Researcher: How can a nanobody grip a surface where a helix lies beside a strand, mixing charged side chains, hydrophobic ones and backbone groups that need hydrogen bonds?

The target is a TusA family sulfurtransferase from Acetobacteraceae: MDDTAQSAGPSAASPSTGAPRPPAPELLLDVKGLSCPLPVLRANRMLRGMPEGSRLRVLATDRAAVQDFHAFCRETGHALVAFGEEAGVLSFTIRRRSDPPA

The starting nanobody is: QWQLVESGGGLVQAGGSLRLSCTASGRISSLKLIGWYRQTAGNEREWVAYISSDDQTYYADSVKGRFTISRDNAKNTVYLQMNSLKPEDTAVYYCAASSGFQVEVEEPESYDSWGQGTPVTVSS

The predicted pose of the binder on its target:
Amino acid sequence: MDDTAQSAGPSAASPSTGAPRPPAPELLLDVKGLSCPLPVLRANRMLRGMPEGSRLRVLATDRAAVQDFHAFCRETGHALVAFGEEAGVLSFTIRRRSDPPA
Amino acid sequence: QWQLVESGGGLVQAGGSLRLSCTASGRISSLKLIGWYRQTAGNEREWVAYISSDDQTYYADSVKGRFTISRDNAKNTVYLQMNSLKPEDTAVYYCAASSGFQVEVEEPESYDSWGQGTPVTVSS
């Protein structure tokens, strides 16, 4: 029941198990079909549980997401490190910020 | 195919302002992102700011609050207004654009068009 850890790992590239370690993990959030404000709310919840420097890739179809994710990254300090659109699907890759020291 | 031409660089004292222009040979509304990089001697190009085809703007932390990017589609030109300039802003500034469907913002290889650069010197 507590299978909240996303185990559907990114299968895009074959993960290398060789000596060099890959960069911080990248998670996928699929919010296609959802309308403002749900995509940003879901992304925020996931980012809060992610390690600093790790990346979240968000797929969305609501055009408001372009403005919303730019504003979200400006406000939170998470880095919008990739942005694109293909076949009506918007893609945002967000790198989790470093938390300020306590 | 795309030609980008920067202008507006020069010498300015710290605390001063400068406005860079980037004029494109094609319609800038066809470009997914157009923005600015800068390069100091001995370092890699550093991303500064971009404006998207949807007029969303985004800035590197080092320039946030001091620089403003804007676009004039009628003049086919993107501007970078640089205020409160510091000596560490001294660099050659490059205009860059991408028509690709996915752009890694901080990766120069994601951009398929580049200007020749305009030097900016901020004296102390």
């Amino acid at each position: 029941m507590d299978d909240t850890a996303q185990s559907a790992g990114p299968s895009a590239a074959s993960p290398s198990t060789g000596a060099p370690r890959p960069p911080a993990p990248e998670l996928l959030l699929d919010v296609k079909g959802l309308s403002c404000p749900l995509p940003v709310l879901r992304a925020n919840r996931m980012l809060r549980g992610m390690p600093e420097g790790s990346r979240l890739r968000v797929l969305a179809t609501d055009r408001a997401a372009v403005q919303d994710f730019h504003a979200f990254c400006r406000e939170t300090g998470h880095a919008l490190v990739a942005f694109g659109e293909e076949a009506g699907v918007l893609s945002f890759t967000i790198r989790r910020r470093s938390d300020p020291p306590a | 195919q795309w030609q980008l031409v920067e202008s507006g660089g020069g010498l300015v004292q710290a605390g001063g302002s400068l406005r860079l222009s980037c004029t494109a040979s094609g319609r800038i509304s066809s470009l997914k992102l157009i923005g600015w990089y800068r390069q100091t001697a001995g370092n890699e190009r550093e991303w500064v700011a971009y404006i998207s085809s949807d007029d969303q703007t985004y800035y590197a932390d080092s320039v946030k609050g001091r620089f403003t990017i804007s676009r004039d589609n009628a003049k086919n030109t993107v501007y970078l207004q640089m205020n409160s300039l510091k000596p560490e802003d001294t660099a050659v500034y490059y205009c860059a654009a991408s028509s690709g469907f996915q752009v890694e913002v901080e990766e120069p290889e994601s951009y398929d068009s580049w200007g020749q650069g305009t030097p900016v010197t901020v004296s102390s």

Modeller: All structures and binding effects here are computed, and only experiments could confirm them. Numbering runs sequentially along each chain, with no antibody scheme.

Researcher: Does changing the binder's tyrosine 58 to asparagine, in CDR2, make a weaker or stronger partner?

Modeller: Far stronger, the prediction says, and it carries forward. Tyr58 lies against the target's Cys73, Arg74 and Leu80 and hydrogen bonds to the backbone of His78 and Leu80. Asn58 keeps only the Leu80 bond. A small polar group may fit more comfortably, but the contacts don't explain so large a gain.

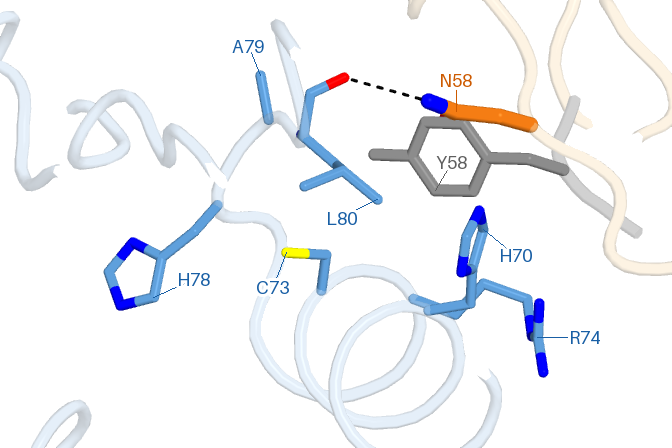
Tyrosine 58 to asparagine near target Cys73, Arg74, His78 and Leu80, with the old side chain gray, the new one orange and target residues blue. Dashes in these pictures mark polar contacts in a single prediction; the text counts only contacts that most of the models share.

Researcher: Is glutamate 106 to aspartate, in CDR3, an upgrade over the best design so far?

Modeller: No, it's a predicted downgrade. Both acids form a salt bridge with the target's Arg95, but the shorter aspartate may reach it less easily. Glu106 stays.

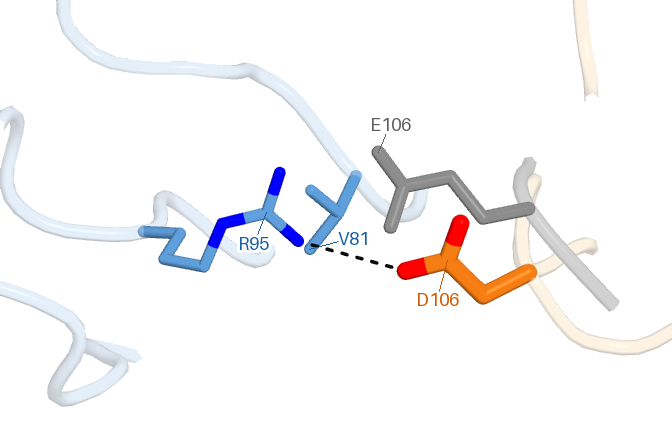
Glutamate 106 to aspartate, with target Val81 and Arg95.

Researcher: State whether serine 52 to leucine, in CDR2, is favourable or unfavourable for binding.

Modeller: Strongly unfavourable, as modelled. Either residue touches the target's Phe83, but with leucine, binder Asp54 leaves target Val66 and binder Thr57 loses its backbone hydrogen bond to target Arg74. The added bulk probably displaces the loop.

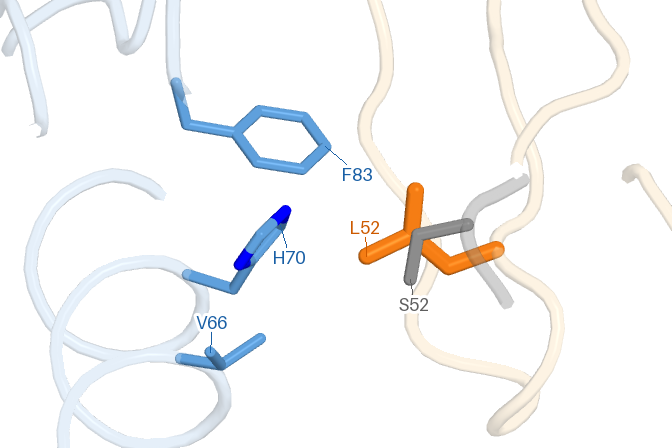
Serine 52 to leucine, with target Val66, His70 and Phe83.

Researcher: With tyrosine 50 to phenylalanine, also in CDR2, does the binder become less sticky?

Modeller: Yes, it's predicted to be far less sticky. The ring still meets the target's His70 and Phe83, but the hydrogen bond to His70 goes with the hydroxyl. The pose shifts, and binder Asn58 loses its bond to target Leu80, suggesting that this hydroxyl helps position the nanobody.

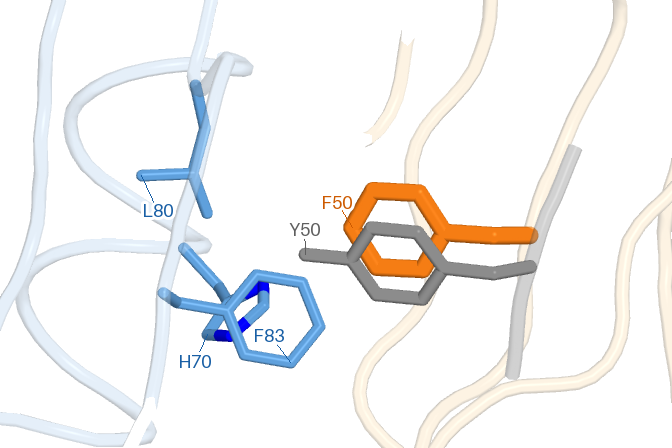
Tyrosine 50 to phenylalanine, with target His70, Leu80 and Phe83.

Researcher: Is the phenylalanine 101 to arginine mutant, in CDR3, a weaker or stronger partner?

Modeller: Stronger, it appears from the prediction, so Arg101 is kept. Both residues make the same backbone-to-backbone hydrogen bond with the target's Glu85, leaving the gain unexplained. Perhaps this spot suits a polar side chain better than an oily ring.

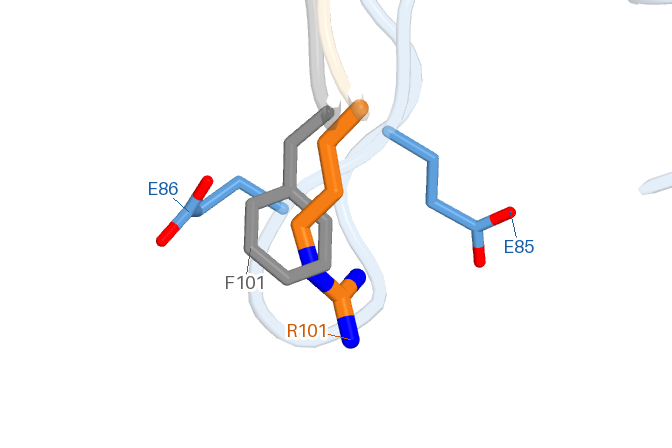
Phenylalanine 101 to arginine, with target Glu85 and Glu86.

Researcher: Is arginine 101 to serine an upgrade on that?

Modeller: No, it's computed to be a sideways move, and Arg101 stays. Serine preserves the backbone bond to the target's Glu85, so arginine's charge and length seem dispensable.

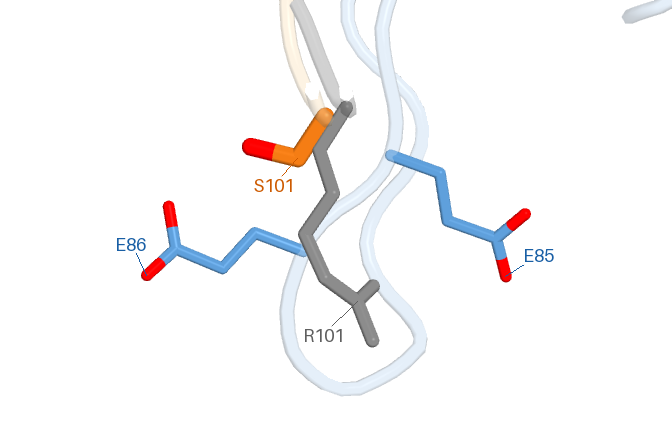
Arginine 101 to serine, with target Glu85 and Glu86.

Researcher: Is lysine 32 to phenylalanine, in CDR1, favourable or unfavourable?

Modeller: Favourable in the prediction, and it joins the best design so far. Lys32 has no steady target contact, whereas Phe32 rests on the target's Phe83, which binder Val103 now also presses against. Covering that hydrophobic ring plausibly supplies the gain.

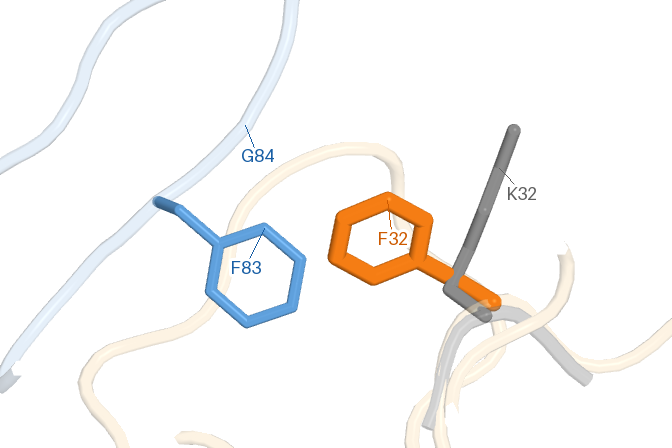
Lysine 32 to phenylalanine, with target Phe83 and Gly84.

Researcher: Does aspartate 54 to tryptophan, in CDR2, make the binder less sticky?

Modeller: Yes, less sticky, as modelled. Tryptophan keeps contact with the target's Val66 and adds Phe83, Gly84, Leu90 and Phe92, but gives up the salt bridge to Arg63. Binder Glu104 gains a bridge to target Arg55, while binder Tyr50 and Gln56 lose packing against target His70 and Gln67 respectively. The broader hydrophobic contact apparently cannot repay those losses along the helix.

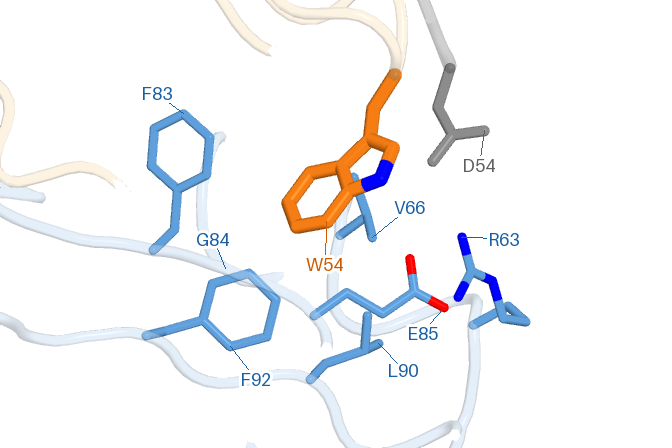
Aspartate 54 to tryptophan, with target Arg63, Val66, Phe83, Leu90 and Phe92.

Researcher: With Arg101 and Phe32 now in the binder, does glutamate 106 to aspartate give a weaker or stronger partner?

Modeller: Weaker again, by prediction. Glutamate's salt bridge to the target's Arg95 gives way to glancing contact with Val81 and Arg95, although binder Arg101 gains a bridge to target Glu85. Both comparisons suggest that glutamate's extra reach matters.

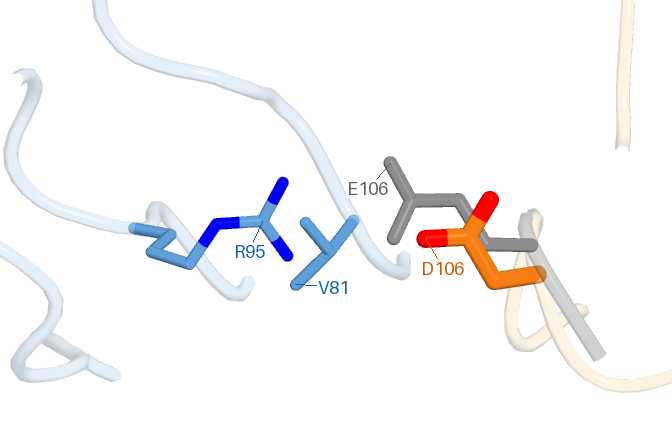
Glutamate 106 to aspartate, beside target Val81 and Arg95.

Researcher: Is glutamine 56 to tyrosine, in CDR2, an upgrade?

Modeller: No, a computed downgrade. Gln56 sits against the target's Gln67 and His70. Tyrosine also reaches target Val66, but binder Asp54 loses its own contact there, as though the ring crowds it out.

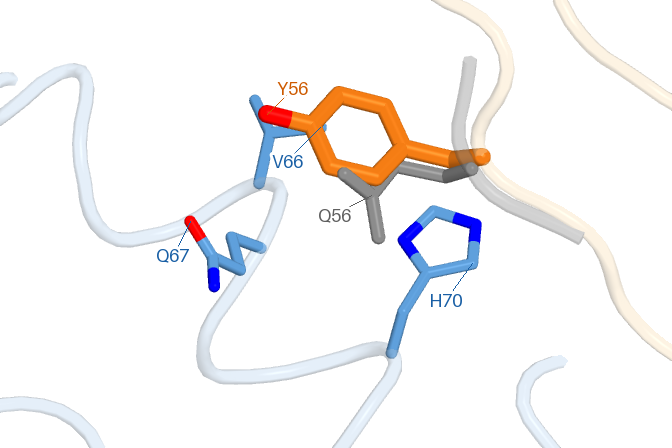
Glutamine 56 to tyrosine, with target Val66, Gln67 and His70.

Researcher: State whether glutamine 56 to phenylalanine is favourable or unfavourable.

Modeller: Unfavourable, the prediction says. Like tyrosine, it covers the target's Val66, Gln67 and His70 while binder Asp54 comes off Val66. That points to the ring as the trouble, with or without a hydroxyl.

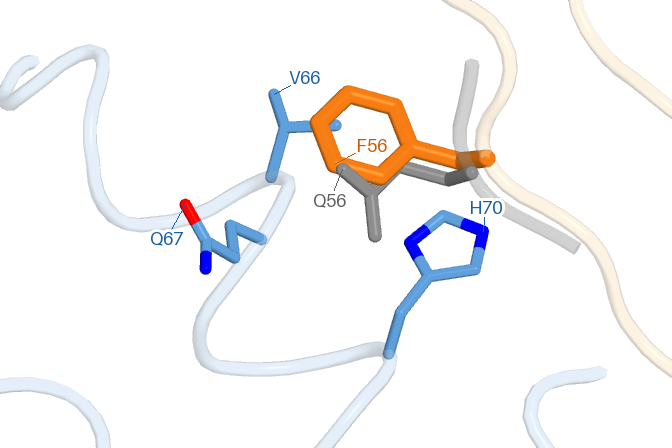
Glutamine 56 to phenylalanine, with target Val66, Gln67 and His70.

Researcher: With glutamine 56 to threonine plus glutamate 107 to threonine in CDR3, does the binder become less sticky?

Modeller: No, it's predicted to become stickier, and both substitutions carry forward. Thr56 keeps the contacts with the target's Gln67 and His70, adds Val66 and hydrogen bonds to His70. Binder Asp54 gains a backbone hydrogen bond to target Gln67, and binder Phe32 reaches target Gly84. Against that, binder Tyr50, Val103 and Val105 stop packing against target Phe83, and binder Arg101 nears the like-charged target Arg63. Position 107 has no steady target contact either way, but neither substitution can be credited alone.

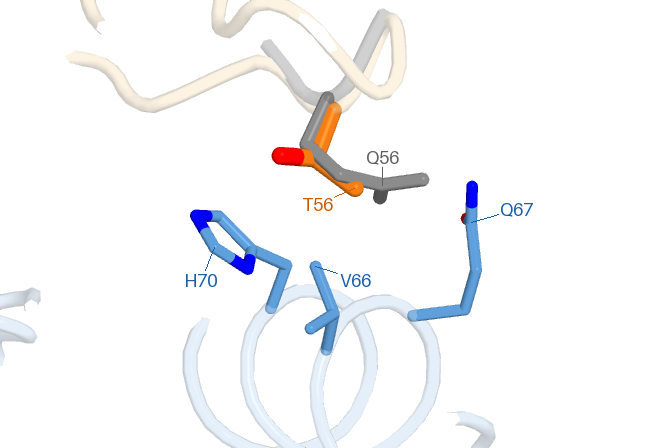
Glutamine 56 to threonine, with target Val66, Gln67 and His70.

Researcher: Is the tyrosine 50 to leucine mutant a weaker or stronger partner?

Modeller: Far weaker, as computed. No reliable binding arrangement emerges, so its contacts are unknown. Leucine lacks both the ring and the hydroxyl that meet the target's His70, which fits the idea that this hydrogen bond is an anchor.

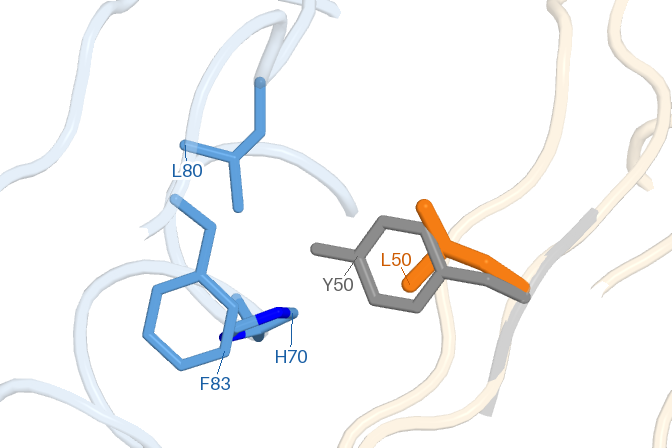
Tyrosine 50 to leucine, laid onto the earlier design's pose, with target His70, Leu80 and Phe83.

Researcher: Is aspartate 54 to isoleucine, together with valine 103 to lysine in CDR3, an upgrade?

Modeller: No, it's a large predicted downgrade, and the mutant cannot be placed on the target with confidence. Isoleucine cannot replace the salt bridge to the target's Arg63. Lysine would put a charge where valine pairs backbones with the target's hydrophobic Phe83. Either or both could be responsible.

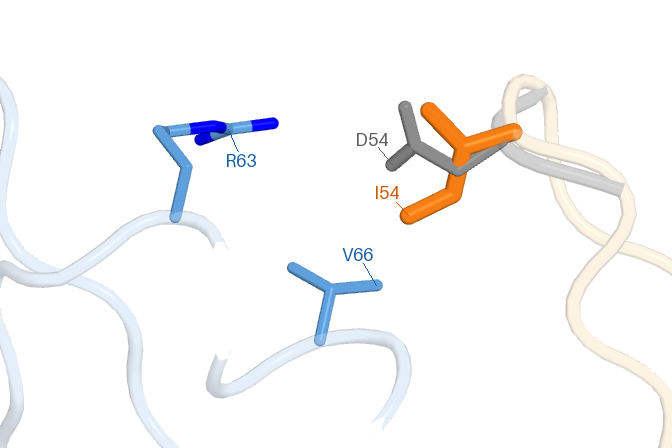
Aspartate 54 to isoleucine, laid onto the earlier design's pose, with target Arg63 and Val66.

Researcher: Is threonine 56 to tyrosine favourable or unfavourable?

Modeller: Unfavourable, as modelled. Tyrosine still touches the target's Val66, Gln67 and His70 but loses the His70 hydrogen bond, and binder Asp54 lets go of Val66 and Gln67. Binder Arg101 no longer sits near target Arg63, yet that relief seems too little to offset a bulky ring.

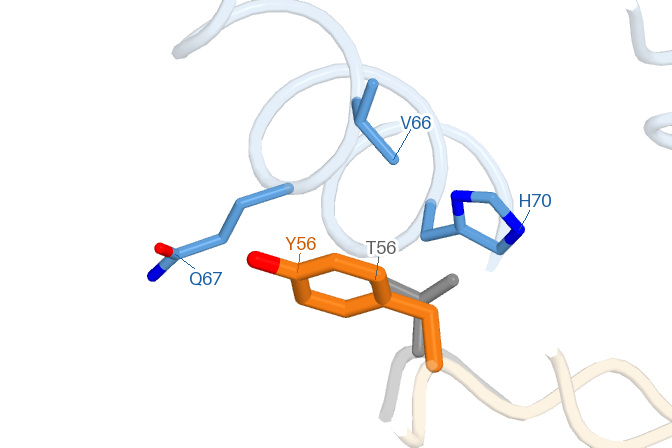
Threonine 56 to tyrosine, with target Val66, Gln67 and His70.

Researcher: With valine 105 to leucine, in CDR3, does the binder become less sticky?

Modeller: Yes, far less sticky in the prediction. Leucine retains the backbone bond and packing with the target's Val81 but loses Ala82. Binder Thr56 and Asn58 also lose their hydrogen bonds to target His70 and Leu80 respectively. The longer side chain may disturb how CDR2 seats, so Val105 stays.

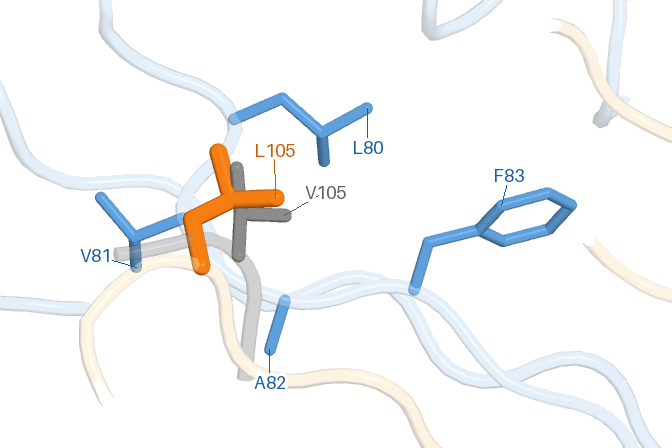
Valine 105 to leucine, with target Leu80, Val81, Ala82 and Phe83.

Researcher: Which design comes out best overall?

Modeller: The one carrying Phe32, Thr56, Asn58, Arg101 and Thr107. It is predicted to bind far better than the start, with a confidently modelled interface.

Its sequence is: QWQLVESGGGLVQAGGSLRLSCTASGRISSLFLIGWYRQTAGNEREWVAYISSDDTTNYADSVKGRFTISRDNAKNTVYLQMNSLKPEDTAVYYCAASSGRQVEVETPESYDSWGQGTPVTVSS

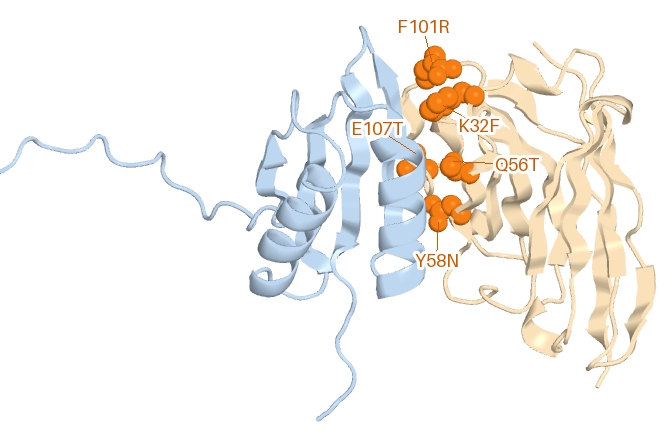
The whole final complex, with the target pale blue, the binder pale orange and side chains that differ from the start as orange spheres.

Researcher: What does this target want from a binder?

Modeller: Along the helix, the predictions favour precise polar contacts from CDR2: Tyr50 hydrogen bonding to target His70, Asp54 pairing with target Arg63, and probably a compact threonine at 56. Nearby, they favour small residues, serine at 52 and asparagine at 58, the latter bonding to the backbone of target Leu80.

Along the strand, they favour backbone pairing of binder positions 101, 103 and 105 with target Glu85, Phe83 and Val81, with arginine or serine at 101 and valine at 105. Binder Phe32 covers target Phe83, and binder Glu106 has the length to reach target Arg95.

They disfavour removing the hydroxyl at binder position 50, shortening the acid at 106, trading the acid at 54 for hydrophobic bulk, and placing leucine at 52 or 105 or an aromatic ring at 56. A larger side chain that touches more of this target can still fare worse when its neighbours lose their hold.